# Substitutions in a minibinder against serine acetyltransferase

A tryptophan with arginines for neighbours marks one end of this site on serine acetyltransferase from Pseudomonadota. It belongs to a helix whose exposed hydrophobic face is bordered by positive charges.

Target sequence: MIGFSSRLLASIRAFQYHRARSGPWHALMRKVARARYILWSIVTQSDIEPRAKLGERLMIPHPNGVVIHEDAVVGDDCMIMQQVTIGMIGDGEVPTIGNRVYIGAGAKIIGKLSVGDGARIGANAVVTEDVPPGCTAVGVPARLIAREKTA

The starting binder has 90 residues and lays its first two helices against that face.

Starting sequence: DDDDDDDDDDDDDEVINEALIDAGIILLVIDEMIFVFGFDPNDPEDKKILKIFKKLFKEKFKKFYYDDDDDDEANKEAIDKAFEILDKID

Modelled complex:
Amino acid sequence: MIGFSSRLLASIRAFQYHRARSGPWHALMRKVARARYILWSIVTQSDIEPRAKLGERLMIPHPNGVVIHEDAVVGDDCMIMQQVTIGMIGDGEVPTIGNRVYIGAGAKIIGKLSVGDGARIGANAVVTEDVPPGCTAVGVPARLIAREKTA
Amino acid sequence: DDDDDDDDDDDDDEVINEALIDAGIILLVIDEMIFVFGFDPNDPEDKKILKIFKKLFKEKFKKFYYDDDDDDEANKEAIDKAFEILDKID
């Protein structure tokens, strides 16, 4: 599983790298990256849009059912578990995820909101409001819990 | 020899050349899958699984290109021809 998600993420990064550059080499490598992305998106059963801004060292140990909207932003050093949705609701913008965020399996983070650096999102939580840095949000609808770790 | 004159249509040749490149890229990527999963392409059970993956890959590849406005019309034509080429190889 980790190897498959690593191959998927590498294809997304290569696609963005070559898409931003000109010349026949980059055009060729962009086509290769797109083909690899399609393969690994099928294998992982994920829908991580290749245009999403994904930070460094993103970990997706179980990529199945992960959905990330093309306008989403995910910071560095995050971990996203299986069946997570980071997406739009209605006409609104999408979430911005900070750095060092843990997102538990099955969580739905939807709508115009921010998840602060170091936050933790509980499994199956439905997050529709901002989560401050270092805070833990759990439940449906998600609420901040009193034992949060703060900077 | 003078019997090489019949292929001087530049636009059709460019699309066909791009289609061959695209078909080669798709085959290369499918070979990566074969290597990673350890498929034996001569094993009947693995052939069945590979055929299913190839079909899903073709459908998602066409959908992704068709729904993506980043590519021009010539690239879309070349991709369609690439899949025609791949269907012949099967």

All structures and effects here are computed by structure prediction, not measured. Each design modifies the current lead, initially the starting binder.

## E32T/F61I

E32T/F61I sends predicted binding far below the current lead. Binder Glu32 originally forms salt bridges with target Arg7 and Arg36 beside Trp40, while binder Phe61 covers target Ala35 and Ile38. The variant has no reliable placement. Lost charge pairing is plausible, but neither substitution is tested alone.

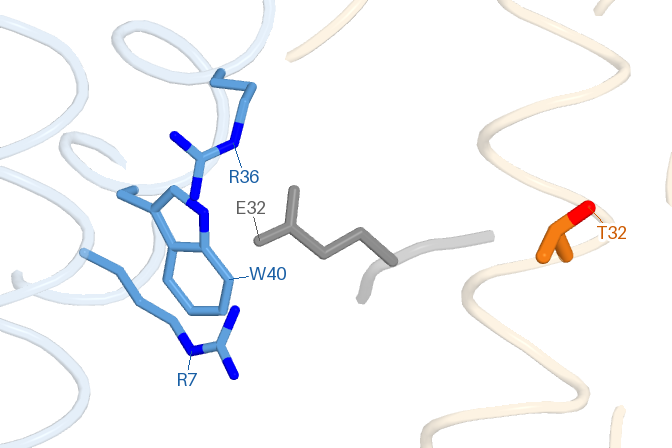
E32T is overlaid on the earlier pose, with the old side chain gray, the new one orange, and target Arg7, Arg36 and Trp40 blue. Dashes in these pictures mark polar contacts in a single prediction; the text follows the consensus of the predictions, so the two can differ.

## F57E/K60Y

The prediction for F57E/K60Y is sharply weaker binding. In the lead, binder Phe57 nestles among target Ala35, Ile38, Leu39 and Ile42, and binder Lys60 hydrogen-bonds to target Ser41. Burying a carboxylate in that greasy patch is probably costly.

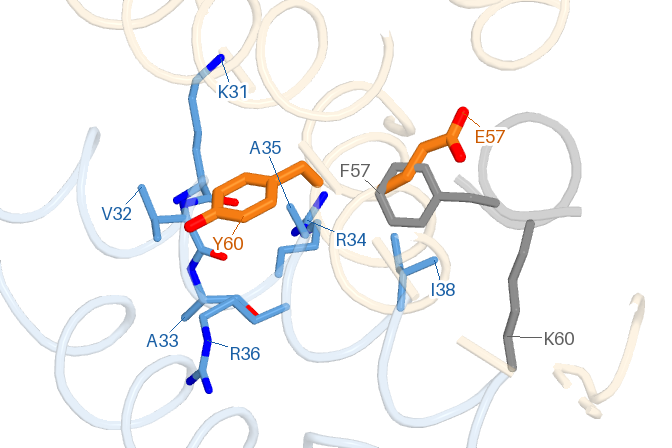
F57E/K60Y is overlaid on the earlier pose near target Arg34, Ala35 and Ile38.

## E18F/D22P/K60W/N75D

For E18F/D22P/K60W/N75D, predicted affinity declines steeply. The binder gives up Glu18 and Asp22, its partners for target Lys31, and proline may distort its first helix. Tryptophan also adds bulk where binder Lys60 meets target Ile38 and Ile42.

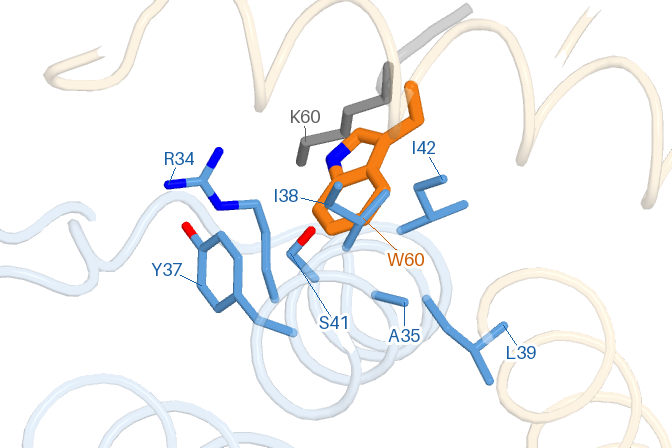
K60W is overlaid on the earlier pose beside target Ile38, Ser41 and Ile42.

## E18D/E32F/K60R

With E18D/E32F/K60R, binding is expected to fall far below the lead. The substitutions at binder positions 18 and 60 preserve charge, so suspicion falls on Phe32, which cannot form salt bridges with target Arg7 and Arg36.

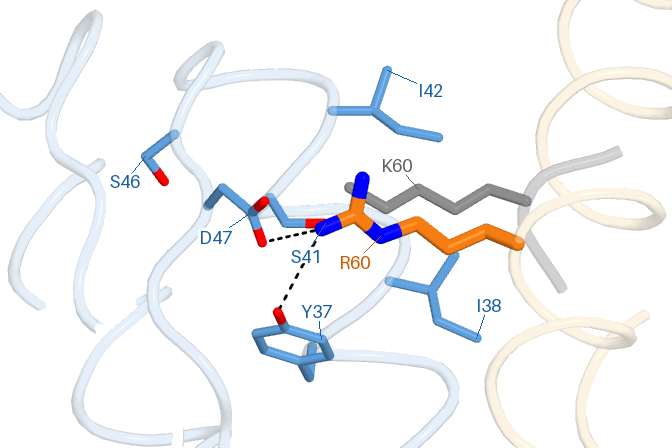
K60R is shown with target Ile38, Ser41 and Ile42.

## E18L/F53I/K60E

As modelled, E18L/F53I/K60E leaves the binder much worse at binding. It removes an acid paired with target Lys31, trims a ring that grazes target Val43, and reverses the charge beside target Ser41. No dependable pose emerges to distinguish these effects.

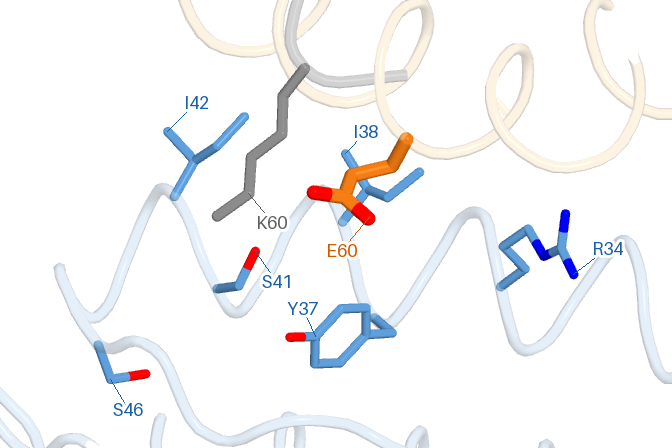
K60E is overlaid on the earlier pose near target Ile38, Ser41 and Ile42.

## E18S/F64L

E18S/F64L leaves predicted binding about level, so the lead stays. Binder Ser18 lets go of target Lys31, suggesting that this salt bridge is dispensable. Binder Leu64 loses the phenylalanine's contact with target Pro50, but still meets target Ile38 and makes a backbone hydrogen bond with Arg34.

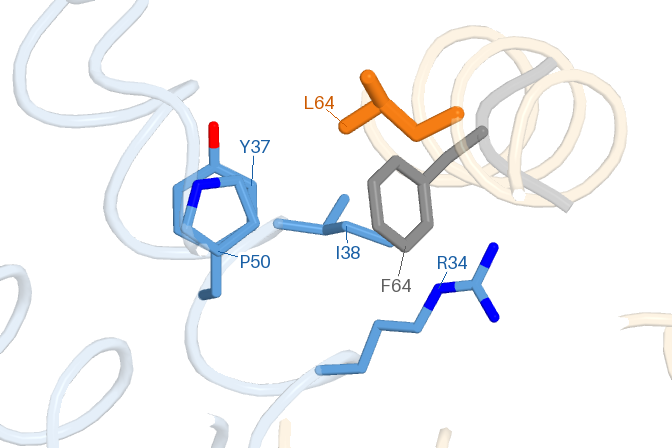
F64L is shown with target Arg34, Tyr37, Ile38 and Pro50.

## V29M/Y65D

The prediction for V29M/Y65D is stronger binding, and it becomes the current lead. Binder Met29 keeps valine's contacts with target Ala35 and Arg36, though not Leu39. In the binder's loop, Asp65 trades tyrosine's packing against target Arg34 for a backbone hydrogen bond with Arg51, despite approaching the like-charged target Glu70.

Binder Tyr66 now rests on target Arg34, binder Asp67 pairs with target Arg19, and binder Glu32 reaches target Leu39. These indirect changes may contribute to the gain.

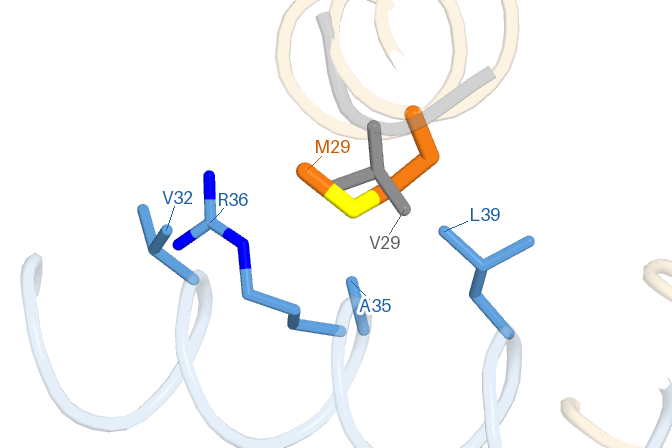
V29M is shown with target Val32, Ala35, Arg36 and Leu39.

## I21M/M29E/F64H

For I21M/M29E/F64H, computed affinity drops heavily. Binder Glu29 would put charge against target Ala35, while His64 offers a more polar ring to the patch around target Phe15, Tyr37 and Ile38. Either could spoil hydrophobic packing.

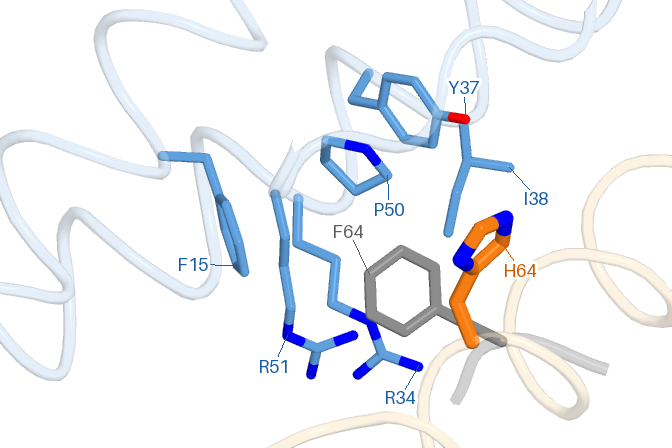
F64H is shown with target Phe15, Tyr37, Ile38 and Pro50.

## D67K/N75Y

With D67K/N75Y, binding is expected to decrease greatly. Binder Asp67 pairs with target Arg19 and Arg51, whereas lysine finds no lasting partner. Binder position 75 makes no stable contact before or after, so the charge reversal is the likelier cause.

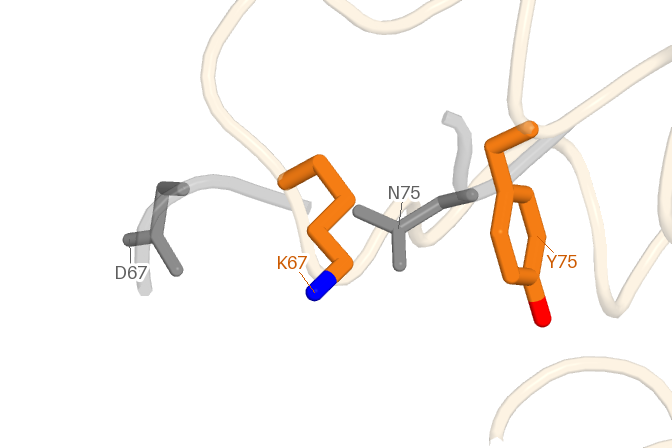
D67K/N75Y is shown with the old binder overlaid on the new pose and no target residue near enough to draw.

## E32A/F37Y/F53M/F61L

In the model, E32A/F37Y/F53M/F61L makes a far weaker binder, with no convincing pose. Alanine removes the charge facing target Arg7 and Arg36, and tyrosine adds a hydroxyl near target Phe4 and Val43. The binder also loses rings that cover target Ile38, Leu39 and Ile42.

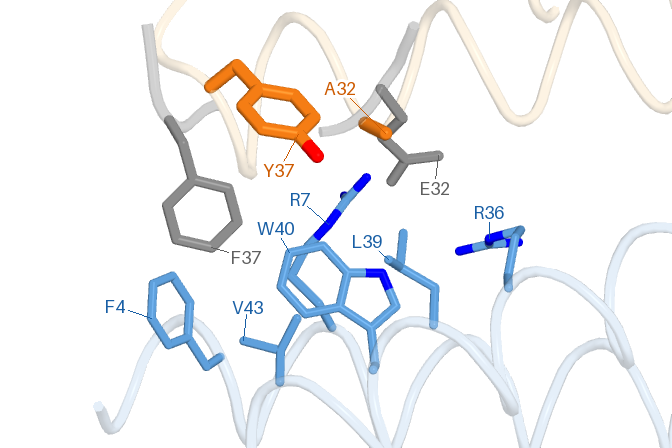
E32A/F37Y is shown with target Phe4, Arg7, Arg36 and Val43.

## M33E/F57I/D67E

M33E/F57I/D67E puts predicted binding far below the lead. Binder position 67 stays acidic, so the likelier problems are a charge replacing binder Met33 against target Leu39 and the loss of binder Phe57's broad ring.

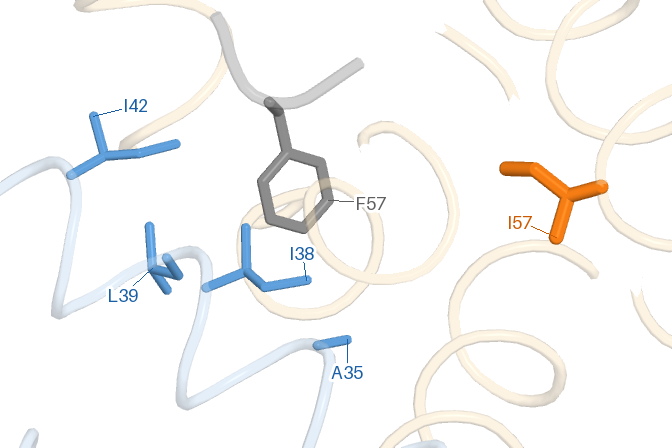
F57I is overlaid on the earlier pose among target Ala35, Ile38, Leu39 and Ile42.

## E18G/E32S/F37L

The computed call for E18G/E32S/F37L is a large loss of binding. The binder sheds acids facing target Lys31, Arg7 and Arg36, along with its ring against target Phe4. Glycine may also loosen the first helix.

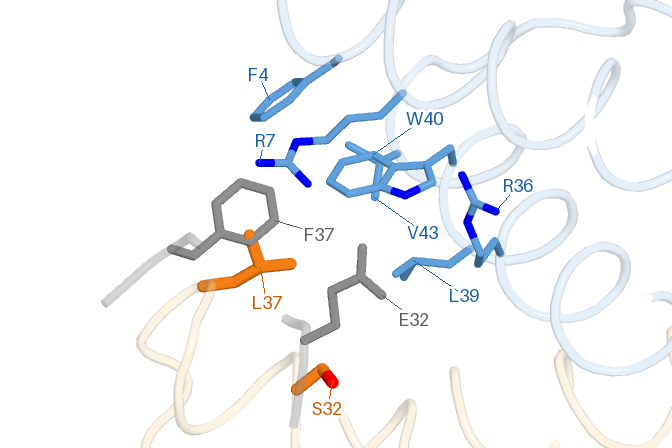
E32S/F37L is shown with target Phe4, Arg7, Arg36 and Val43.

## I21V/E32G/Y66H

For I21V/E32G/Y66H, modelled affinity falls sharply. Binder Ile21 only brushes the target, while binder Tyr66 leans on target Arg34. Removing binder Glu32 from its arginine partners is again a suspect, though the variant's placement is too uncertain to confirm it.

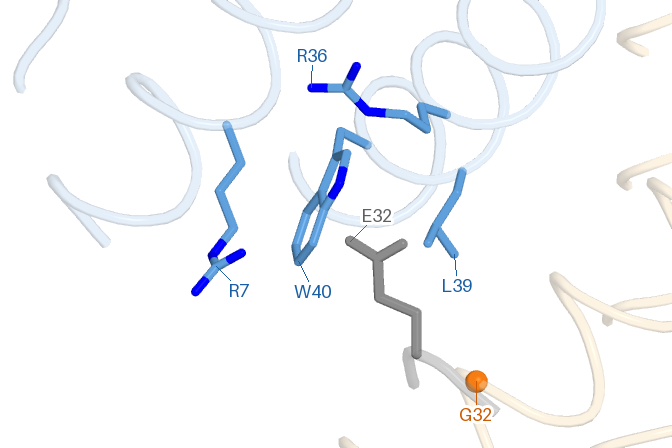
E32G is shown with target Arg7, Arg36, Leu39 and Trp40.

## E32D/F37N/L56E/F57R

With E32D/F37N/L56E/F57R, binding is expected to weaken severely. Binder Asp32 keeps the charge but has less reach. The other substitutions put polar or charged groups where hydrophobic ones cover target Phe4, Ile38, Ile42 and Val43, probably a poor exchange.

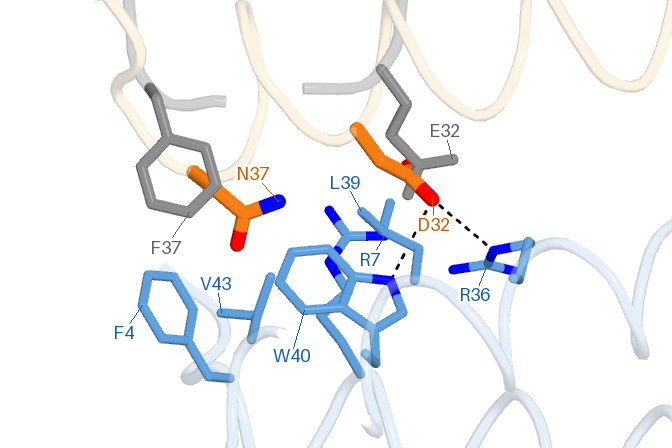
E32D/F37N is shown with target Phe4, Arg7, Arg36 and Val43.

## D7T/V36I/F61Q/F64M

In the model, D7T/V36I/F61Q/F64M improves binding and becomes the current lead. Binder Thr7 makes no lasting contact, and Ile36 touches target Trp40 as valine does. Binder Gln61 retains target Ile38 but loses Ala35, while binder Met64 retains target Arg34, Tyr37 and Ile38 but loses Phe15 and Pro50.

Other contacts lapse too, including binder Glu32's salt bridge to target Arg7, so the contacts do not explain this gain.

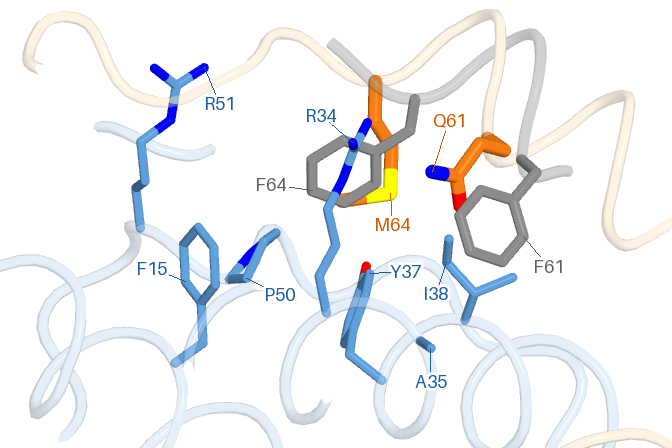
F61Q/F64M is shown with target Arg34, Ala35, Tyr37 and Ile38.

## D1N/L56T/D65I

D1N/L56T/D65I raises predicted binding and is carried forward as the lead. Binder Asn1 has no steady partner, and Thr56 keeps leucine's contact with target Ile42. Binder Ile65 gives up a salt bridge with target Arg51, and binder Tyr66 leaves target Arg34.

In return, binder Glu32, Lys60 and Met64 regain target Arg7, Ile42 and Phe15, respectively. Better seating of the helices may outweigh the losses in the loop.

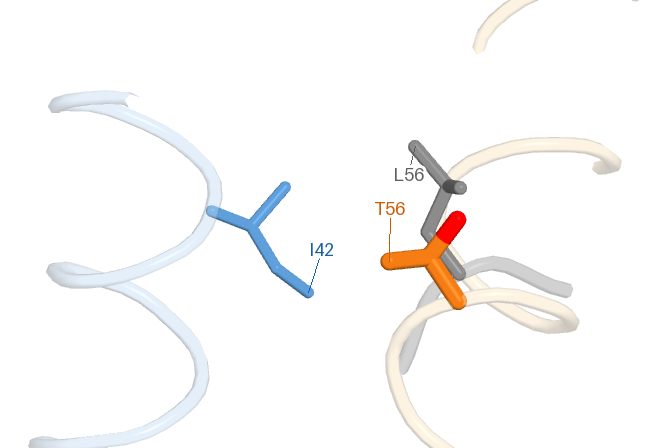
L56T is shown beside target Ile42.

## I25L/M29D/F57A

The prediction for I25L/M29D/F57A is much weaker binding. Leucine reshapes the side chain lying on target Lys31 and Val32. Probably more damaging, binder Asp29 brings charge toward target Ala35 and Leu39, and binder Ala57 is too small to fill the ring's place.

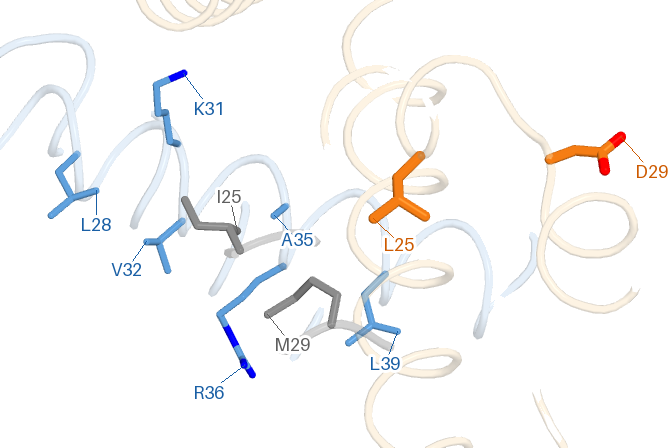
I25L/M29D is overlaid on the earlier pose near target Lys31, Val32, Ala35 and Leu39.

## D1N/D7T/V29M/V36I/L56T/F61Q/F64M/Y65I

These accumulated substitutions give the best design overall, predicted to bind far better than the start and with a confidently modelled interface.

Final sequence: NDDDDDTDDDDDDEVINEALIDAGIILLMIDEMIFIFGFDPNDPEDKKILKIFKKTFKEKQKKMIYDDDDDDEANKEAIDKAFEILDKID

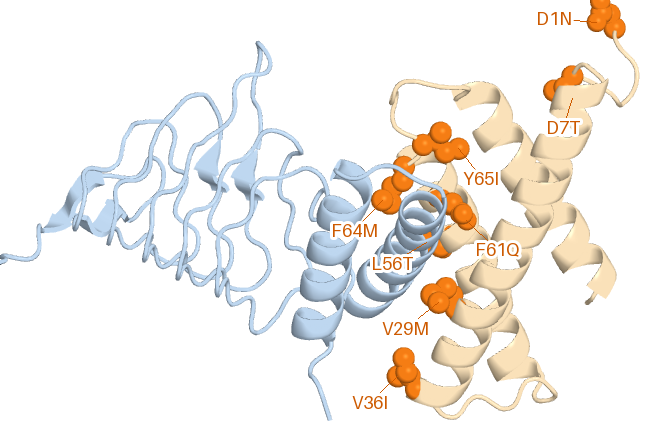
The final complex shows the target in pale blue and the binder in pale orange, with side chains that differ from the start as orange spheres.

## What this target wants

The predictions favor a hydrophobic centre, with binder Met29, Met33, Phe53 and Phe57 covering target Ala35, Ile38, Leu39 and Ile42. Binder Ile36 and Phe37 extend that cover to target Phe4, Trp40 and Val43, and binder Lys60 lies along the target isoleucines. The far end of the second helix needs no rings, since it accepts Gln61 and Met64.

Around that centre, they favor acids facing the target's positive charges, especially binder Glu32 against target Arg7 and Arg36. Binder Asp22 and the apparently replaceable Glu18 pair with target Lys31, and binder Asp67 seems worth keeping.

They argue against charge at binder positions 29, 33 and 57, shrinking Phe57, replacing Glu32, or putting lysine at 67. Every design changes several residues together, so each preference remains an inference.